# A nanobody against the helical face of an HPt domain

The surface this nanobody covers is made of two helical stretches, one early in the target's chain and one running into its C-terminus, with charged side chains set among nonpolar ones. The target is an HPt domain-containing protein from an unclassified Bacteroidota organism.

Target sequence: MSTQEPKPYNLKKLSGFLGDDPQQVVEMIGLFLETIPPELVLLKENAARGCFDEVATIAHRIKPSLDVFDLQQAMKVIRTLELFSKDGATQREVPALVEELTVTLQYALKIMADELRH

Starting nanobody: EVQLQASGGGLVQAGGSLRLSCAASGRTLSINATAWFRQAPGKEREFVTAITRRLGRTSYTDSVKGRFTISRDNAKNTVYLEMNSLKPEDTAVYYCATIYYNISGNYPNEDEYDYWGQGTQVTVSS

Here is the predicted structure of the unmutated complex.
Amino acid sequence: MSTQEPKPYNLKKLSGFLGDDPQQVVEMIGLFLETIPPELVLLKENAARGCFDEVATIAHRIKPSLDVFDLQQAMKVIRTLELFSKDGATQREVPALVEELTVTLQYALKIMADELRH
Amino acid sequence: EVQLQASGGGLVQAGGSLRLSCAASGRTLSINATAWFRQAPGKEREFVTAITRRLGRTSYTDSVKGRFTISRDNAKNTVYLEMNSLKPEDTAVYYCATIYYNISGNYPNEDEYDYWGQGTQVTVSS
């Protein structure tokens, strides 16, 4: 699992904000797991309907959460997604970027959920 | 691992009310959401309602909106289902289930749920 790549997130920034309280870190992971999957559904639906203003709004809304967990790969994708959603010349690329973001975040969410079980 | 105990079922007249409880034990901080499903005799199990642990977001199947209310008490690790204005069509075994995370964002999908309680029978007479 982790032999090829480091973990897709790290908790240093979050822990620092929370005074290194393990219970608060667990609560924030749980909140992230509660909130991100519905946002990905909304991204897919709006991209499929060509509602690119809404895609940009959703992408902008979830970026701070990705930053707090230091999800570097997802941050790269979501920045491109937001930029391309705002520009008519690049909007046709948006559905593929939403799919890439979805795959990237679902992988991270699975690992977070597995660690929360411990 | 999480263990779930559903209770509160019984026999009630149409128009009546019942309150179901789903008590969780074990690794309860890992629970993302709790849902109620029901299965009437000879039918497929169907989604009724769900509530998320931390934000308390709810969803309901259309046939119970306005009649059923899901709630949670995280201090007691218990989820409640208040069922009002009960109809004979609500007769079923009611199951509670929990999920660690919901990849699809689709709380009605029973395949996403990790742990299931034993059912509690609800019977609504005409």

Residues are numbered sequentially along each chain, without an antibody numbering scheme. All structures and effects described here are computed, and none has been confirmed by experiment.

At the start, the binder's CDR2 gathers around target Glu34 and reaches Glu27, Gly30 and Leu31. CDR1 meets the end of the target chain, from Leu116 to His118, while CDR3 lies along target Gln106, Lys110, Ala113 and Arg117 and also touches Leu33. Each step makes one or two replacements in the binder, working from the best design so far.

## Contacts across the three loops

Step 1 makes p.Ile103Thr in CDR3, and the predicted effect on binding is an improvement. Ile103 rests against target Gln106, whereas Thr103 hydrogen-bonds to it through the binder's backbone. Binder Tyr100 also gains contact with target Ala113. A smaller, more polar side chain may let the loop settle beside the glutamine. Thr103 is carried forward.

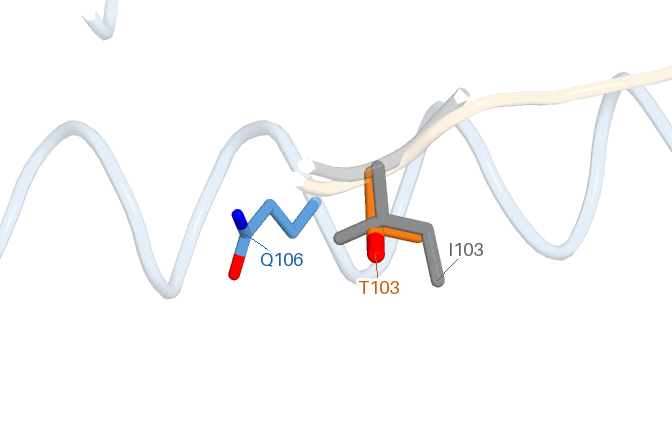
The p.Ile103Thr replacement beside target Gln106, with the old side chain in gray, the new one in orange and target residues in blue. Here and below, any dashes link polar atoms that lie close in one sampled model; the discussion ignores those that don't recur across predictions.

In step 2, the CDR2 variant p.Leu55Ala gives a predicted loss of affinity. Leu55 covers target Leu31 and Glu34, and its backbone hydrogen-bonds to Glu34. The alanine variant cannot be placed reliably, so its contacts are unknown. A methyl group is probably too short to supply the nonpolar contact with Leu31, and Leu55 stays.

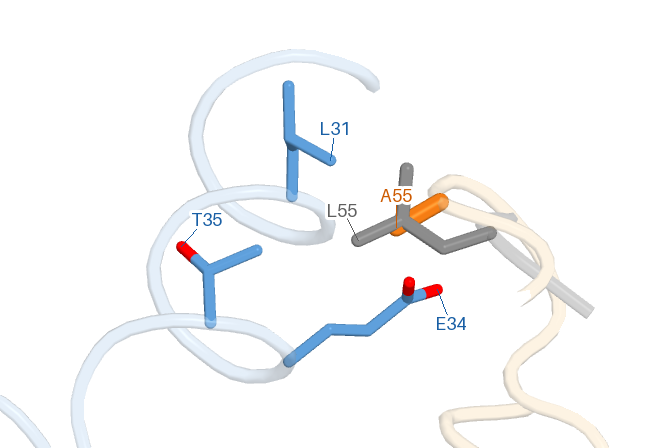
The p.Leu55Ala replacement with target Leu31, Glu34 and Thr35.

Step 3 combines p.Ser30Leu in CDR1 with p.Arg57Ala in CDR2, and modelled affinity decreases relative to the best design so far. Leu30 touches target Leu116, as the serine does. Arg57 only grazes target Glu34 and Pro38, and Ala57 has no consistent partner. Nearby, binder Arg27 loses its hold on target His118, including a hydrogen bond to that residue's backbone. Added bulk in CDR1 could be responsible, but the two effects cannot be separated, and neither replacement is kept.

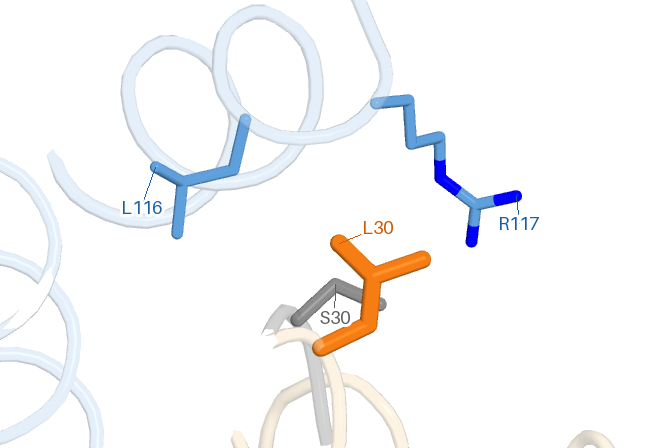
The p.Ser30Leu replacement with target Leu116 and Arg117.

## CDR3 along the C-terminal helix

Step 4 introduces p.Tyr101Leu, which lowers predicted binding. The CDR3 tyrosine spans target Leu33, Leu109, Lys110 and Ala113. Leucine retains the nonpolar partners but misses Lys110, and binder Arg27 again lets go of target His118. The longer, flatter ring seems better able to cover both the hydrophobic patch and the lysine. Tyr101 remains.

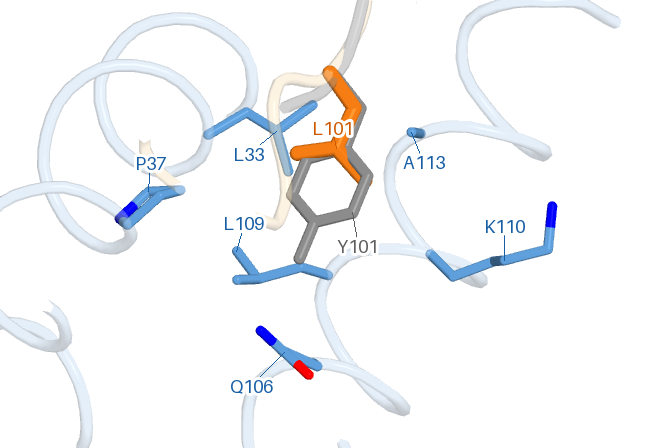
The p.Tyr101Leu replacement among target Leu33, Pro37, Gln106, Leu109, Lys110 and Ala113.

With p.Tyr100Val in step 5, the complex is predicted to form more readily. Tyr100 in CDR3 lies against target Ala113 and Arg117, and valine keeps both while adding Leu116. A compact, branched side chain plausibly fits closer to this nonpolar part of the helix in the current design. Val100 is carried forward.

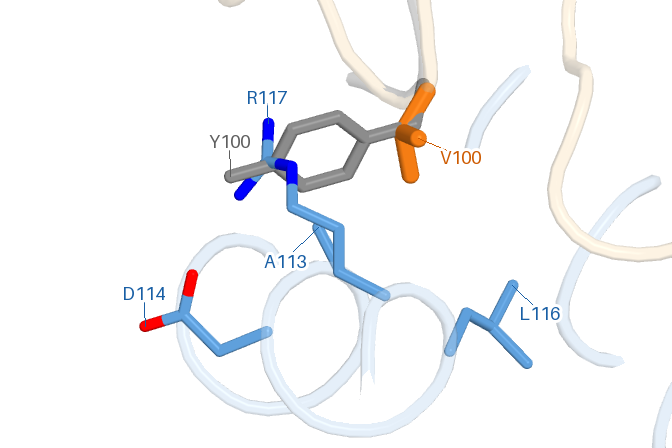
The p.Tyr100Val replacement with target Ala113, Asp114, Leu116 and Arg117.

## Glu34 and the end of the target chain

Step 6 tries p.Thr52Lys in CDR2, which is predicted to hurt binding badly. Thr52 sits against target Glu34 and hydrogen-bonds to it, while the lysine variant has no dependable modelled position. A positive charge might look attractive beside a glutamate, but the neighbouring binder backbone already bonds to Glu34, and a long side chain may not fit in that space. Thr52 stays.

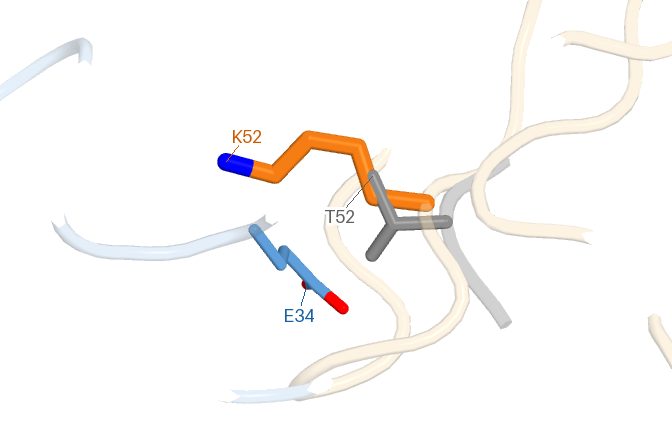
The p.Thr52Lys variant laid onto the earlier design's pose, beside target Glu34.

Step 7 pairs p.Leu29Val in CDR1 with p.Val100Tyr in CDR3, and the computed effect on binding is an improvement. Leu29 touches target Gln23 and Val26, whereas Val29 touches only Val26. The restored Tyr100 keeps target Arg117 but gives up Ala113 and Leu116, and binder Ser30 gains contact with Arg117. Elsewhere, binder Asn32 loses its contact with target Glu34, binder Arg54 its hydrogen bond to the backbone of target Glu27, and binder Asp114 its salt bridge with target Arg117.

These mostly lost contacts do not explain the gain. However, the new design differs from that of step 1 only at position 29, so valine is favored over leucine there when Tyr100 is present. Both replacements are carried forward.

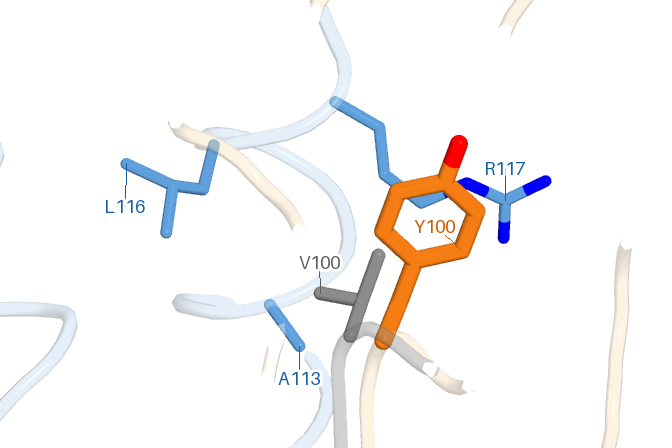
The p.Val100Tyr replacement with target Ala113, Leu116 and Arg117.

In step 8, the CDR1 variant p.Ser30Gln brings a large predicted loss of affinity. Ser30 lies against target Leu116 and Arg117. Glutamine keeps these contacts and adds hydrogen bonds to the backbone of both residues, so the contacts alone do not account for the result. The longer side chain may be awkward to accommodate at the helix end, and Ser30 is retained.

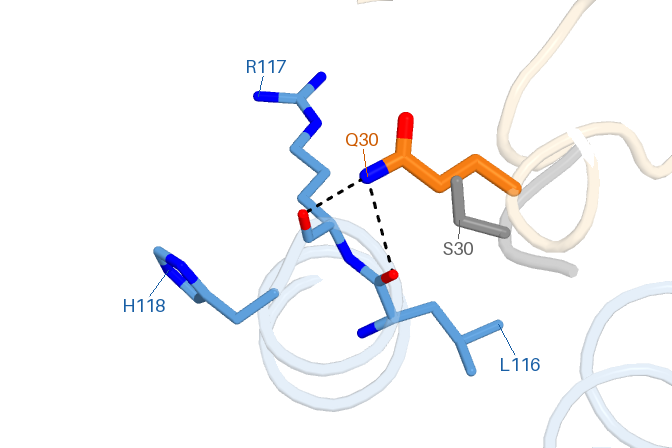
The p.Ser30Gln replacement with target Leu116, Arg117 and His118.

Step 9 places p.Ser30Phe at the same site, and modelled affinity falls far below that of the best design so far. Phenylalanine touches the same target residues as serine, Leu116 and Arg117. Binder Asp114 regains its salt bridge with target Arg117, but binder Arg27 loses contact with target His118. Polar and nonpolar substitutes have both fared poorly here, which suggests that size is the problem. Ser30 stays.

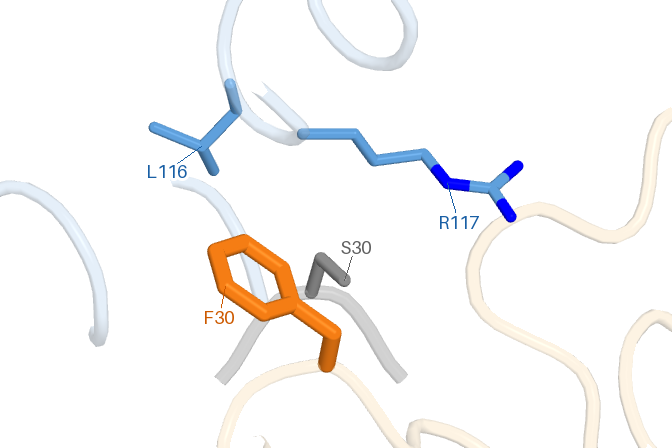
The p.Ser30Phe replacement with target Leu116 and Arg117.

## CDR2 and its neighbours between the helices

Step 10 combines p.Leu55Ser and p.Arg57Asn in CDR2, which together sharply lower predicted binding. Beforehand, Leu55 covers target Leu31 and Glu34, and Arg57 just brushes target Pro38. The variant's placement is too uncertain to reveal new contacts. Losing the leucine's nonpolar surface would agree with step 2, though a contribution from Asn57 cannot be excluded. Both replacements are dropped.

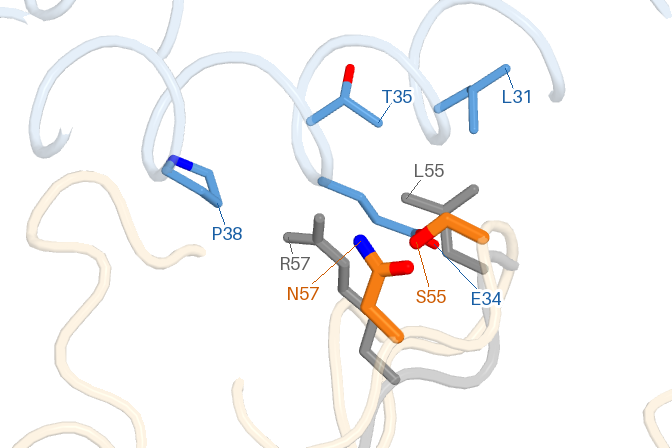
The p.Leu55Ser and p.Arg57Asn replacements with target Leu31, Glu34, Thr35 and Pro38.

With p.Arg53His in step 11, the complex is expected to form much less readily. Arg53 in CDR2 hydrogen-bonds to target Glu34 through its own backbone. His53 hardly reaches Glu34, and binder Ser30 loses contact with target Arg117. Although the bond belongs to the main chain, the arginine may support the loop shape that presents it, and its charge may suit this acidic region. Arg53 remains.

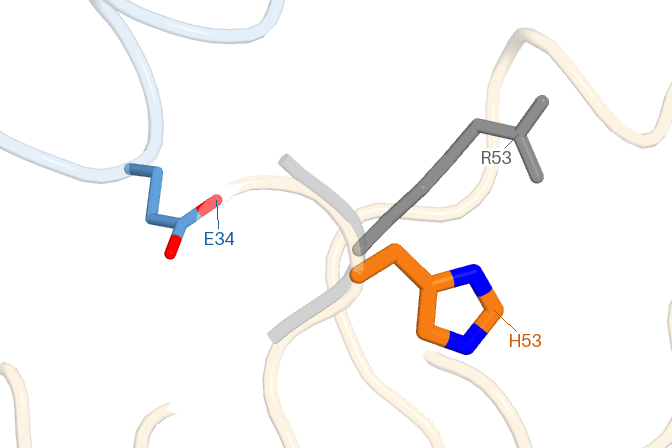
The p.Arg53His replacement beside target Glu34.

Step 12 tests p.Tyr100Trp in CDR3, and the prediction is that it hurts binding severely. Tyrosine touches only target Arg117 in this design. Tryptophan also reaches target Gly30, Leu33, Ala113 and Leu116, and hydrogen-bonds to the backbone of Ala113. Meanwhile, binder Val29 loses target Val26, binder Ser30 loses target Arg117, and binder Tyr101 loses target Lys110. The larger ring appears to make its contacts by displacing its neighbours, and Tyr100 is kept.

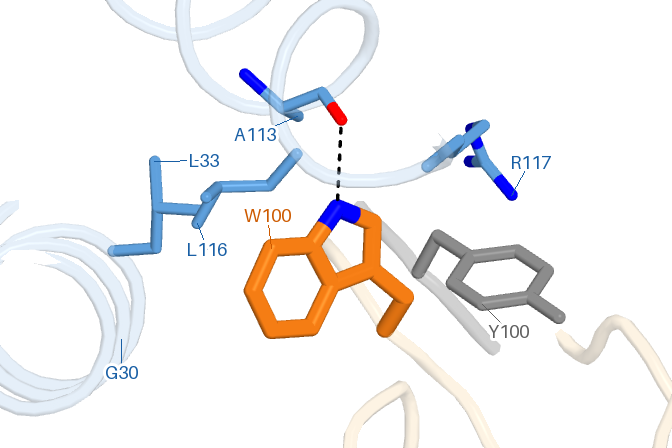
The p.Tyr100Trp replacement among target Gly30, Leu33, Ala113, Leu116 and Arg117.

Step 13 makes p.Leu55Glu in CDR2, and the computed effect on binding is a large reduction. The backbone hydrogen bond to target Glu34 survives, but the leucine's close fit against Leu31 and Glu34 is gone, and a negative charge now sits near Glu34. Binder Asn32 gains contact with target Glu34 and a hydrogen bond to the backbone of target Leu33, while binder Val29 loses target Val26. Repulsion probably compounds the missing nonpolar surface, a lack shared by the alanine and serine variants. Leu55 stays.

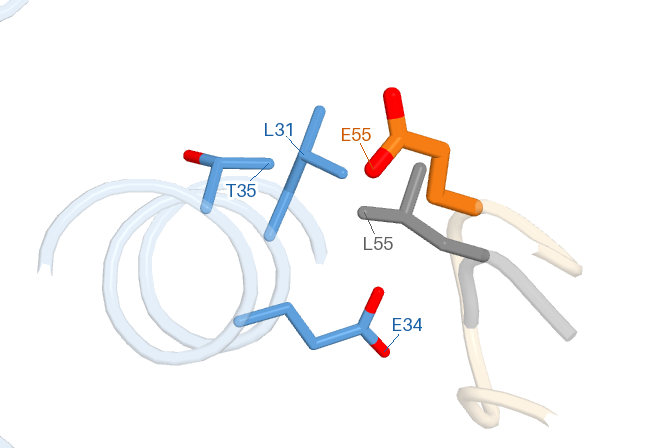
The p.Leu55Glu replacement with target Leu31, Glu34 and Thr35.

In step 14, the CDR1 variant p.Asn32Leu gives a predicted gain in affinity. Asn32 only skims target Leu33 and Glu34, whereas leucine settles against both. Binder Arg27 loses its hydrogen bond to the backbone of target Arg117, binder Tyr101 loses target Leu33, and binder Thr103 loses its backbone bond to target Gln106. Covering Leu33, and perhaps the nonpolar stem of Glu34, seems to outweigh these losses. Leu32 is carried forward.

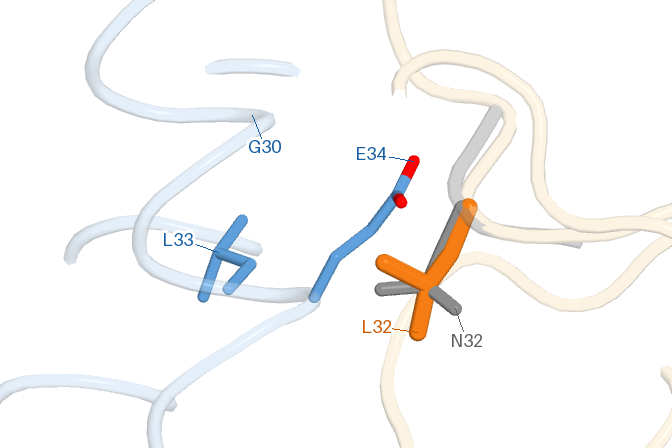
The p.Asn32Leu replacement with target Gly30, Leu33 and Glu34.

Step 15 introduces p.Tyr100His in CDR3, and modelled affinity decreases. In the Leu32 design, Tyr100 lies against target Ala113 and Arg117 and hydrogen-bonds to target Lys110, Asp114 and Arg117. Histidine makes only faint contact with Ala113 and Arg117, and contact with target Glu34 shifts from binder Leu55 to Arg54. The shorter ring apparently provides neither tyrosine's polar reach nor the nonpolar fit seen earlier with valine. Tyr100 remains.

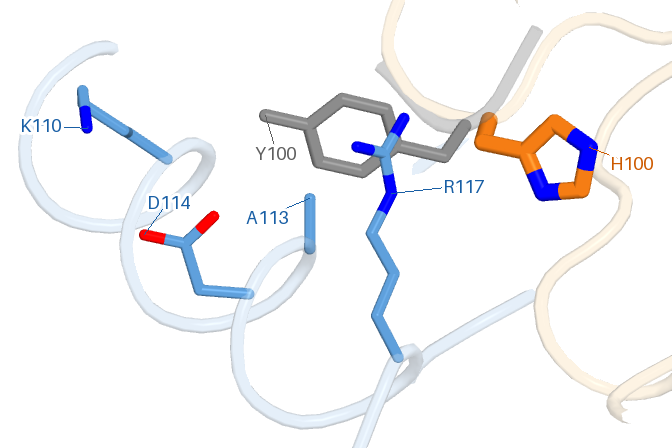
The p.Tyr100His replacement with target Lys110, Ala113, Asp114 and Arg117.

## The interface as a whole

The best design overall comes from step 14 and differs from the start by p.Leu29Val, p.Asn32Leu and p.Ile103Thr. It is predicted to bind far better than the starting nanobody, and its interface is modelled with confidence.

Final nanobody: EVQLQASGGGLVQAGGSLRLSCAASGRTVSILATAWFRQAPGKEREFVTAITRRLGRTSYTDSVKGRFTISRDNAKNTVYLEMNSLKPEDTAVYYCATIYYNTSGNYPNEDEYDYWGQGTQVTVSS

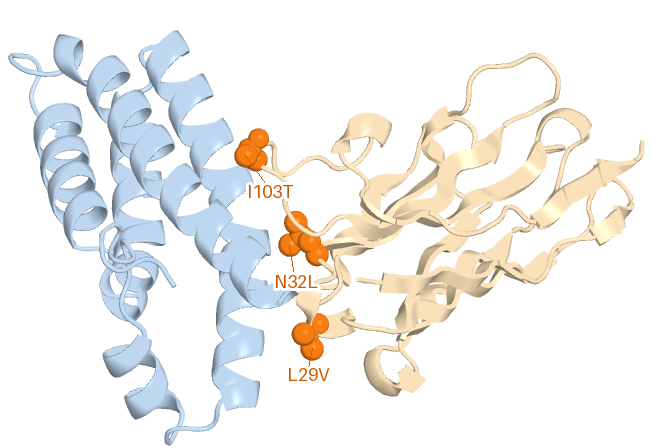
The whole final complex, with the target in pale blue, the binder in pale orange and the side chains that differ from the start as orange spheres.

On the earlier helix, the predictions favor a CDR2 that surrounds target Glu34, using the short, hydrogen-bonding Thr52 and the backbone of Arg53, Arg54 and Leu55. Binder Arg54, never varied, also forms a salt bridge with target Glu27. Nonpolar side chains suit the surrounding surface, with binder Leu55 on target Leu31, Leu32 on target Leu33 and the compact Val29 on target Val26.

Along the C-terminal helix, they favor binder Tyr101 over target Leu109, Lys110 and Ala113, and the small, polar Thr103 beside target Gln106. Binder position 100 depends on context: valine does better than tyrosine alongside Leu29, while tyrosine serves the final design and hydrogen-bonds to the helix's charged residues. At the end of the target chain, a small Ser30 accompanies binder Arg27, which is also unvaried and holds target Leu116 to His118.

The predictions argue against enlarging binder position 30, against lysine at 52, histidine at 53 or leucine at 101, and against a small or acidic residue at 55. They also disfavor tryptophan or histidine at 100. Extra contacts at one position are a poor guide on this surface, as Gln30 and Trp100 both add them and both bring large predicted losses.